# A minibinder for a phage head closure protein

Let's begin with the surface our binder covers on its target, a phage head closure protein from Enterobacteriaceae. It takes in the N-terminal loop, a patch of leucine, proline and tyrosine with accessible backbone, and a cluster of positive charges near a tryptophan.

Here is the target: MEAGKLRDLVQLLQPVSRQNSIGELVNNFEPYSTPIYADVRVVSGREQLKAGVEKTQQIYTIQIRYCAALRSAWRVRIETGVTAGEVLEINTLQPDNKRRWITIAGTSL

And here is our starting design, a helical minibinder of 91 residues: LEELRELIREAIRLYEEAEDEDEKEDIEYFIQIVEPGLRNPEGLRYLYENLGILEAEVEAEAEEEGSEILEYLVSLIKRARRVILRYLESQ

Predicted structure:
């Protein structure tokens, strides 16, 4: 039994369309449910070009209990640890064969 | 919060009794999230809420599988939630 593996909390962020002040639909990301326990691991840094400037992205692997609502269009915010506050774009969602766990591969924004 | 420690001991014994790996995973998850809560009372509100999610999941699974092991786990989750709620209300 791997005690203490789930040391972090993450907040799943669901895209929600809302009207702005001029009636246009805009997409926001809002918390889905409560922060949930997770195994958050930093895999590596990756350089990328943003607006003509190279920036290092952090790649994360996050394991949580299976959540049937979760989609790759959602985002994940890390709530605990040294990387608290990081918001991640979801690259992949990989449920295990029995759909008891899901592994999220995400990159920092 | 000594009651949570006893609940963890019961969960460990239940883990050893369980024959099915899925039952063992659910029991292990309960232990994994409750044990850190003993060391960090500031997280007890999140623990209370997450145990509510787990309770619903395990209760449905217990009914679907007819599992007495999971029925006992549900009772442990309910007892843990009561203990935490009493603590939170006393703050």
């Amino acid at each position: 039994m791997e005690a203490g593996k789930l040391r972090d909390l993450v907040q799943l962020l669901q895209p929600v369309s809302r009207q702005n002040s001029i009636g246009e639909l805009v997409n926001n990301f809002e918390p889905y449910s409560t922060p949930i326990y997770a195994d958050v691991r930093v895999v590596s840094g990756r350089e990328q070009l943003k607006a003509g400037v190279e920036k290092t992205q952090q790649i994360y692997t996050i394991q949580i209990r299976y959540c049937a609502a979760l989609r790759s269009a959602w985002r994940v915010r890390i709530e605990t640890g040294v990387t608290a506050g990081e918001v991640l774009e979801i690259n992949t969602l990989q449920p295990d064969n029995k759909r008891r766990w899901i592994t999220i591969a995400g990159t920092s924004l | 919060l000594e009651e949570l420690r006893e609940l963890i001991r019961e969960a460990i014994r239940l883990y050893e009794e369980a024959e099915d790996e899925d039952e063992k995973e659910d029991i292990e998850y309960f232990i994994q999230i409750v044990e850190p809560g003993l060391r960090n009372p500031e997280g007890l509100r999140y623990l209370y809420e997450n145990l509510g999610i787990l309770e619903a999941e395990v209760e449905a699974e217990a009914e679907e599988e007819g599992s007495e092991i999971l029925e006992y786990l549900v009772s442990l989750i309910k007892r843990a939630r009561r203990v935490i709620l009493r603590y939170l209300e006393s703050q």

The binder meets this surface mainly through its second and third helices. Each round makes one or two replacements in the current lead, the best binder so far. Every structure and outcome I describe is computed rather than measured.

## Round 1: Asp26→Ser

Asp26, on the binder's second helix, forms salt bridges with target Arg65 and Arg100. The Asp26→Ser variant should bind about as well as the starting design, by prediction, so we keep aspartate. Serine gives up both bridges, and binder Asp22 loses a backbone hydrogen bond to target Arg100. Serine's own hydrogen bond to that arginine may partly compensate.

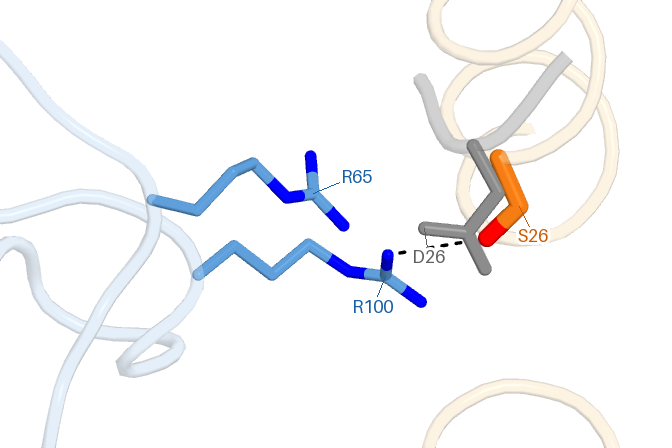
Asp26→Ser beside target Arg65 and Arg100, with the old side chain gray, the new one orange and target residues blue. In every panel, a dashed line is a polar contact in that particular model; a bond that most other predictions lack is treated as absent in the text.

## Round 2: Glu49→Lys and Leu54→Phe

On the third helix, binder Glu49 rests against target Thr34 and hydrogen-bonds to it, while Leu54 grazes target Arg65. In silico, Glu49→Lys with Leu54→Phe should not appreciably alter affinity, and the lead stands. Lysine keeps the contact without the hydrogen bond, suggesting that this bond matters little. Phenylalanine still only skims the arginine.

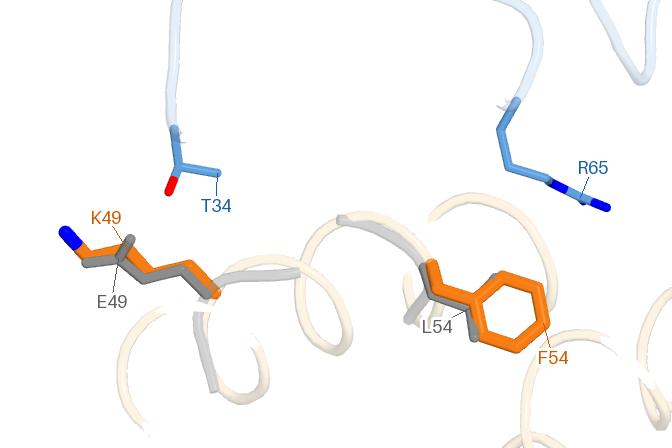
Glu49→Lys and Leu54→Phe with target Thr34 and Arg65.

## Round 3: Glu21→Pro and Glu28→Asp

Back on the second helix, binder Glu21 has no lasting target contact, and Glu28 lies against target Met1. The variant with Glu21→Pro and Glu28→Asp is predicted to gain affinity, and becomes the current lead.

Proline makes no steady contact either, and the shorter aspartate just brushes target Met1, Glu2 and Ala3. Binder Tyr15 and Ile31 also lose their packing against that methionine. These contacts don't explain the gain, and I can't credit either replacement alone.

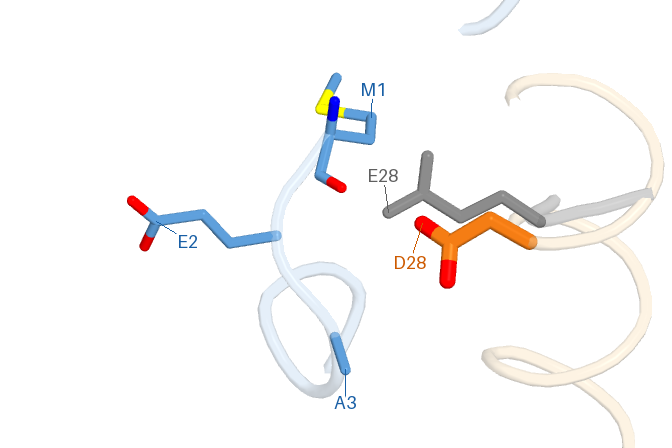
Glu28→Asp with target Met1, Glu2 and Ala3.

## Round 4: Glu25→Trp and Tyr29→Gln

Binder Glu25 pairs with the charge of target Arg100, and both touches and hydrogen-bonds to target Trp101. One turn along, Tyr29 nestles against target Leu6, Arg65 and Trp101. If I had to sum up the prediction for Glu25→Trp with Tyr29→Gln in a word, it'd be worse, and by a lot.

The variant cannot be placed reliably on the target, so we drop it. Losing a charge pair and a broad aromatic contact together is a plausible cause.

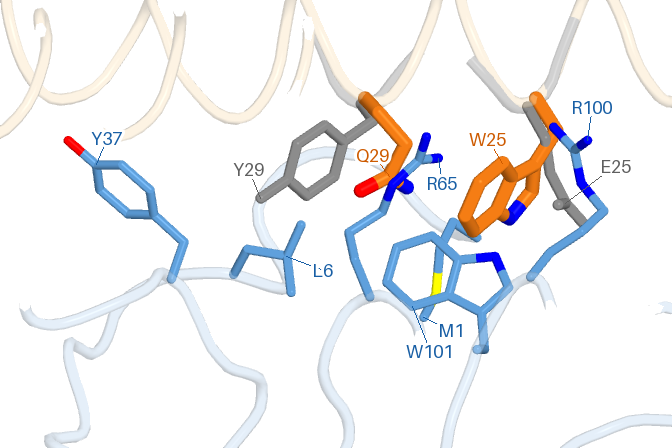
Glu25→Trp and Tyr29→Gln, overlaid on the lead's pose, with target Leu6, Arg65, Arg100 and Trp101.

## Round 5: Asp22→Tyr and Pro36→Asp

Binder Asp22 forms salt bridges with target Lys98 and Arg100, while Pro36, further along the second helix, has no steady partner. Asp22→Tyr with Pro36→Asp: predicted binding improves over the current lead, and we carry both forward.

Tyrosine gives up the bridges but still lies against both residues and keeps a backbone hydrogen bond to the arginine. The new aspartate reaches target Tyr37, although binder Leu47 loses its backbone hydrogen bond there. Either replacement, or both, could account for the gain.

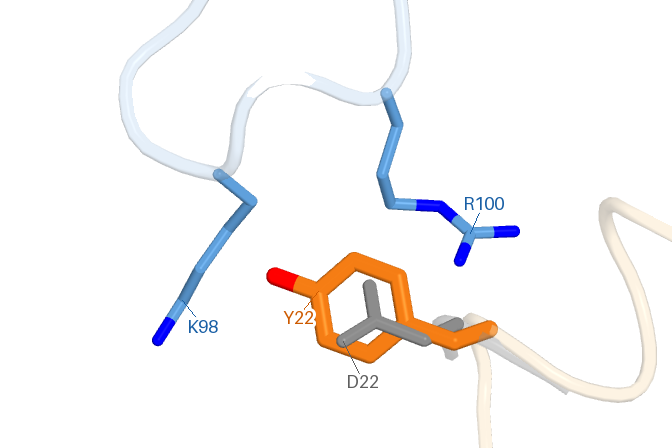
Asp22→Tyr with target Lys98 and Arg100.

## Round 6: Asn50→Asp

Asn50, on the binder's third helix, hydrogen-bonds to the backbone of target Pro35 and leans on target Tyr37. Under Asn50→Asp, predicted affinity moves sharply downward, and asparagine stays. No dependable binding arrangement emerges. Aspartate is nearly the same shape, but it is charged and lacks the amide's hydrogen-bond donor, so it probably makes a poor partner for a backbone carbonyl.

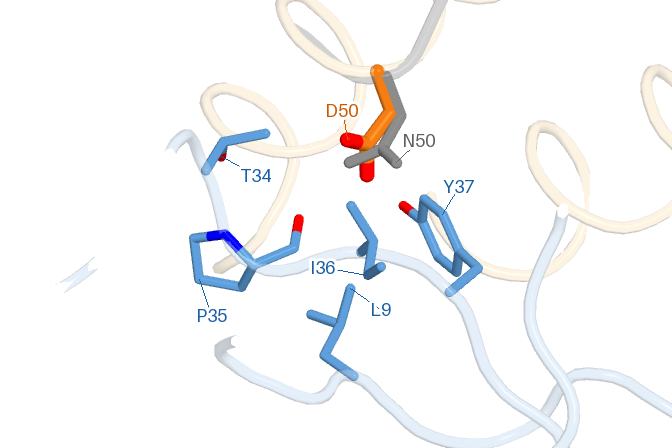
Asn50→Asp, overlaid on the lead's pose, with target Pro35, Ile36 and Tyr37.

## Round 7: Gly43→His

Gly43, also on the binder's third helix, makes only glancing contact with target Tyr37. The Gly43→His variant is expected to bind more tightly than the current lead, and takes its place. Histidine settles against target Leu9, and binder Asp36 gains a hydrogen bond to target Tyr37. A side chain here probably fills space that glycine leaves empty.

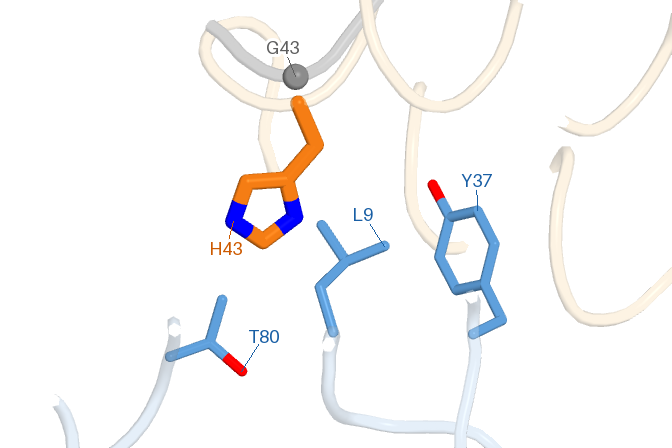
Gly43→His with target Leu9, Tyr37 and Thr80.

## Round 8: Gln32→Asp and Asn50→Met

Both of these binder amides hydrogen-bond to target backbone: Gln32 at target Gly4, and Asn50 now at target Pro35 and Tyr37. In silico, Gln32→Asp with Asn50→Met should lower affinity greatly, so neither is kept. The binder's placement becomes uncertain. Neither new side chain can donate a hydrogen bond, which may explain the loss, though we can't apportion the blame.

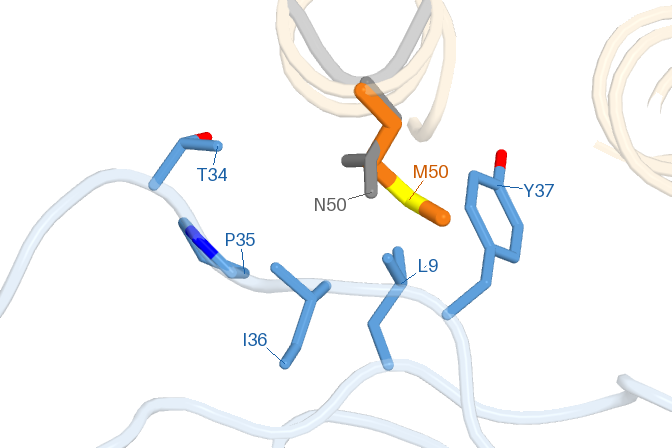
Asn50→Met, overlaid on the lead's pose, with target Pro35, Ile36 and Tyr37.

## Round 9: Tyr22→Asp and His43→Asn

Binder Tyr22 lies along target Lys98 and Arg100, and His43 meets target Leu9. The variant with Tyr22→Asp and His43→Asn is predicted to keep roughly the affinity of the current lead, which we retain. Aspartate restores both salt bridges and asparagine still reaches the leucine, although binder Asp36 loses its hydrogen bond. Both positions seem to accept more than one chemistry.

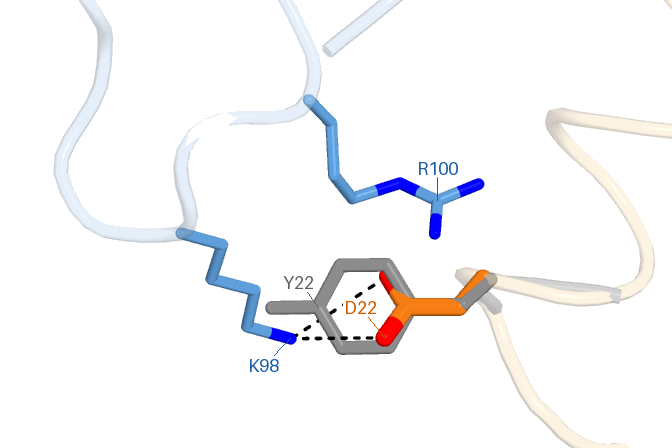
Tyr22→Asp with target Lys98 and Arg100.

## Round 10: Leu47→Phe

Leu47, on the binder's third helix, sits against target Tyr37. My word for the predicted effect of Leu47→Phe is worse, by a wide margin, and leucine stays. Despite its size, phenylalanine hardly meets the tyrosine. I suspect the rigid ring fits this space badly.

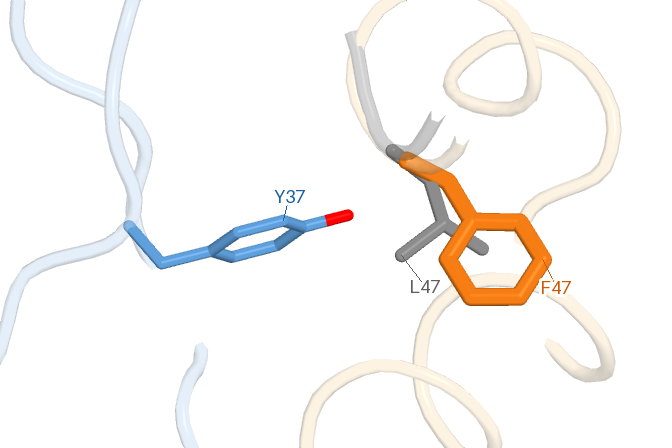
Leu47→Phe with target Tyr37.

## Round 11: Asp28→Ser

Binder Asp28 lightly brushes target Glu2 and Ala3. Asp28→Ser: computed binding holds steady, and the lead is unchanged. Serine just grazes target Met1, so neither side chain appears to gain much from the tip of this loop.

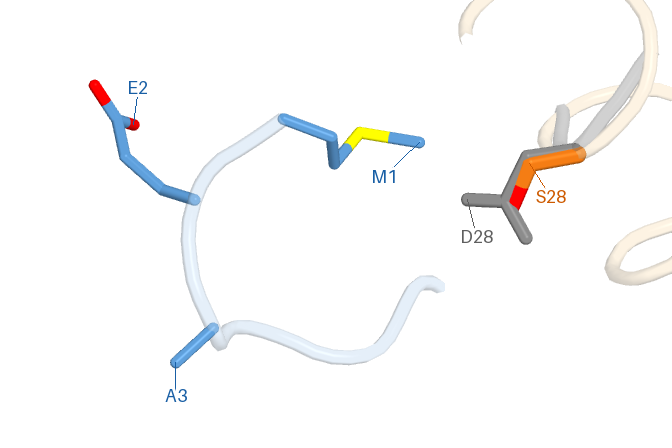
Asp28→Ser with target Met1, Glu2 and Ala3.

## Round 12: Tyr29→Lys and Glu49→Arg

Binder Tyr29 contacts target Leu6, Arg65 and Trp101, while Glu49 touches target Thr34. Under Tyr29→Lys with Glu49→Arg, modelled affinity falls steeply, and we discard the pair. There is no trustworthy complex to inspect. Since position 49 tolerates lysine in round 2, I suspect position 29, where a positive charge replaces a ring beside a target arginine, but that replacement is never tested alone.

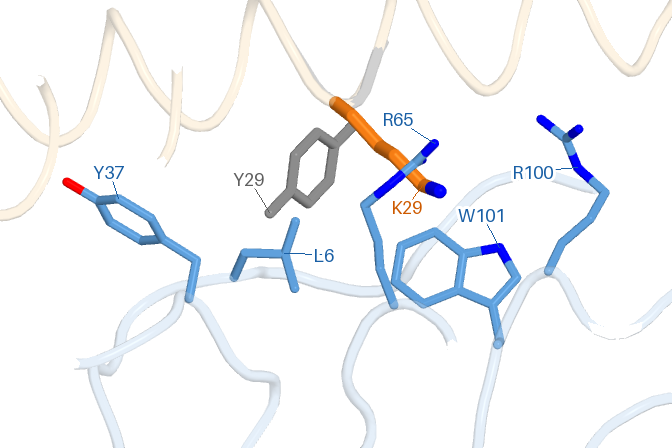
Tyr29→Lys, overlaid on the lead's pose, with target Leu6, Arg65 and Trp101.

## Round 13: Ile12→Glu and Leu47→Ala

Ile12, on the binder's first helix, has no consistent target contact, while Leu47 rests on target Tyr37. The variant with Ile12→Glu and Leu47→Ala is expected to bind about as well as the current lead, and is not adopted.

Glutamate finds no partner, alanine scarcely reaches the tyrosine, and binder Asn50 picks up contact with target Ile36. Set beside round 10, this suggests that position 47 tolerates lost contact better than added bulk.

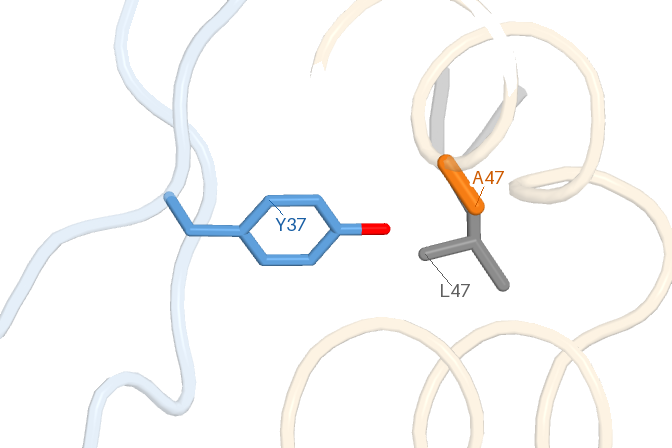
Leu47→Ala with target Tyr37.

## Round 14: Gly37→Ala and Asn50→Tyr

Binder Gly37 skims target Tyr37, and binder Asn50 holds the backbone of target Pro35 and Tyr37. In silico, Gly37→Ala with Asn50→Tyr should cut affinity severely, so the lead stands. Alanine has no steady contact. The new tyrosine lies against target Ile36 and Tyr37, but the backbone hydrogen bonds are gone. Packing seems a poor substitute for them, though alanine may contribute to the loss.

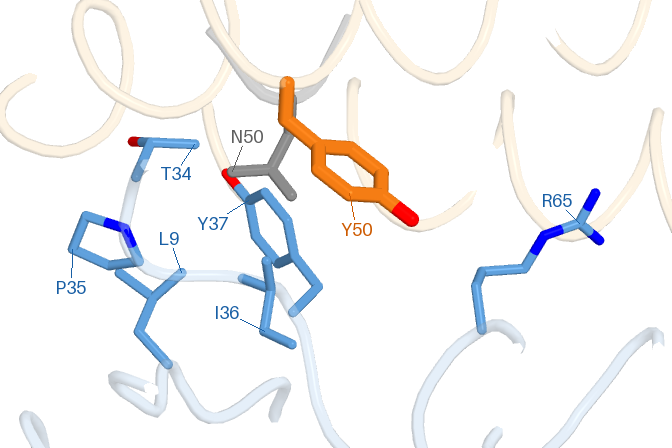
Asn50→Tyr with target Pro35, Ile36 and Tyr37.

## Round 15: Ile33→Asp and Ile53→Glu

Binder Ile33 presses against target Tyr37 from the second helix, and Ile53, on the third, brushes target Ser33 and Thr34. The variant with Ile33→Asp and Ile53→Glu is predicted to lose a great deal of affinity, and is set aside. Its position on the target is unclear. Burying a charge against the tyrosine ring would probably be costly, but the two effects aren't separated.

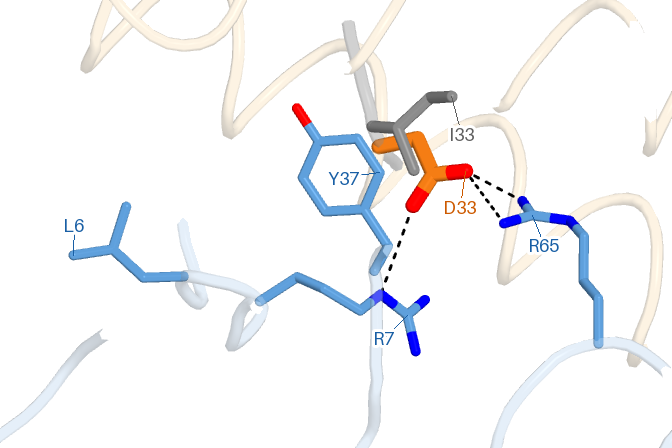
Ile33→Asp, overlaid on the lead's pose, with target Leu6, Arg7, Tyr37 and Arg65.

## Round 16: Tyr22→Asp and Ser75→Asp

Binder Tyr22 touches target Lys98 and Arg100, while Ser75, on the fourth helix, has no regular contact. In a word, the prediction for Tyr22→Asp with Ser75→Asp is neutral, and we keep neither. Binder Asp75 remains unengaged, and Asp22 again forms both salt bridges, apparently a fair exchange for the ring.

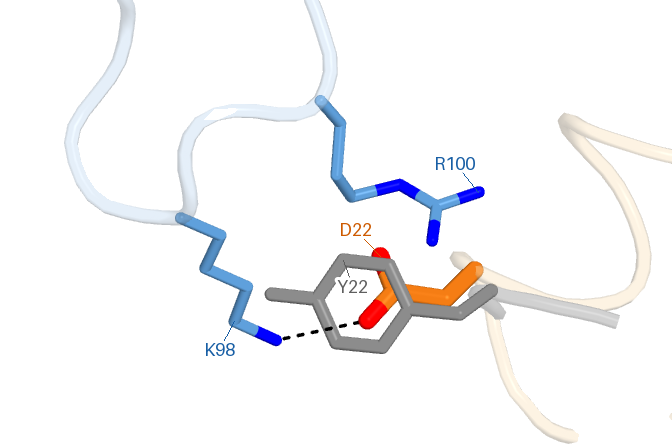
Tyr22→Asp beside target Lys98 and Arg100.

## Round 17: His43→Asn

We return to binder His43, against target Leu9. His43→Asn on its own: predicted binding stays about level, and histidine remains. Asparagine preserves the leucine contact, while binder Asp36 loses its hydrogen bond to target Tyr37. That suggests the gain in round 7 owes more to packing than to this bond.

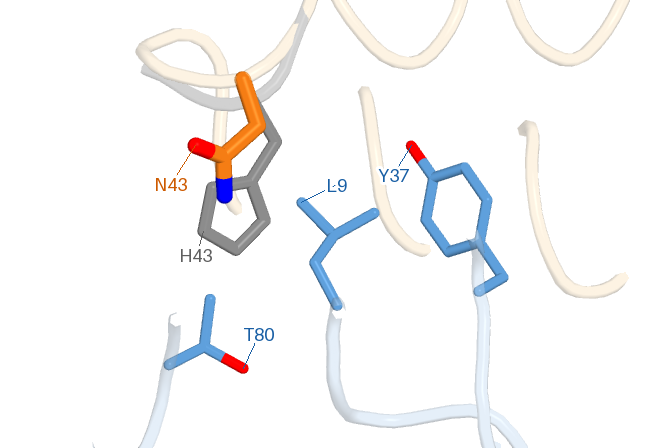
His43→Asn with target Leu9, Tyr37 and Thr80.

## Round 18: Asp36→Gly

Binder Asp36 both touches target Tyr37 and hydrogen-bonds to it. Under Asp36→Gly, computed affinity hardly moves, and the lead is retained. Glycine keeps only a faint contact, while binder Asn50 gains one with target Ile36. The aspartate seems dispensable, or else that new contact offsets its loss.

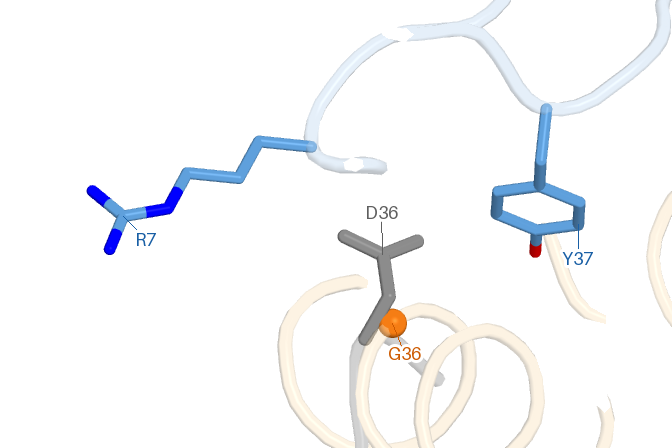
Asp36→Gly with target Arg7 and Tyr37.

## What this target wants

The best design comes from round 7 and carries Glu21→Pro, Asp22→Tyr, Glu28→Asp, Pro36→Asp and Gly43→His. It is predicted to bind far better than the start, with a confidently modelled interface.

Here is its sequence: LEELRELIREAIRLYEEAEDPYEKEDIDYFIQIVEDGLRNPEHLRYLYENLGILEAEVEAEAEEEGSEILEYLVSLIKRARRVILRYLESQ

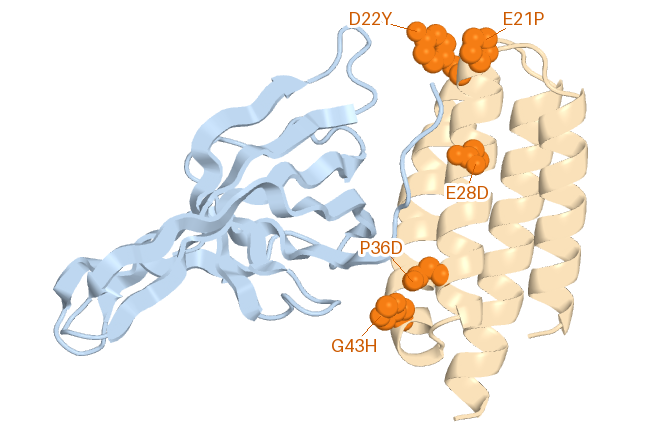
The final complex, with the target pale blue, the binder pale orange and side chains that differ from the start as orange spheres.

The predictions favor, most clearly, asparagine at binder position 50, bonding to the backbone of target Pro35 and Tyr37. Every variant without it fares far worse. They also favor an aromatic ring at binder position 29, against target Leu6, Arg65 and Trp101, a hydrophobic side chain at 33 and an amide at 32, although that evidence comes from paired replacements. Position 43 does well with histidine or asparagine reaching target Leu9, and position 47 with leucine or alanine.

Binder Glu25, Asp26, Glu57 and Glu61 complement the target's arginines, and binder Tyr46 covers target Leu9 and Pro35. Of these, only Asp26 is replaced alone, and serine serves about as well. Binder positions 22, 28, 36 and 49 also allow some choice.

Finally, the predictions warn against phenylalanine at binder position 47, against losing the amide at 50 and, more tentatively, against charges at 29 or 33.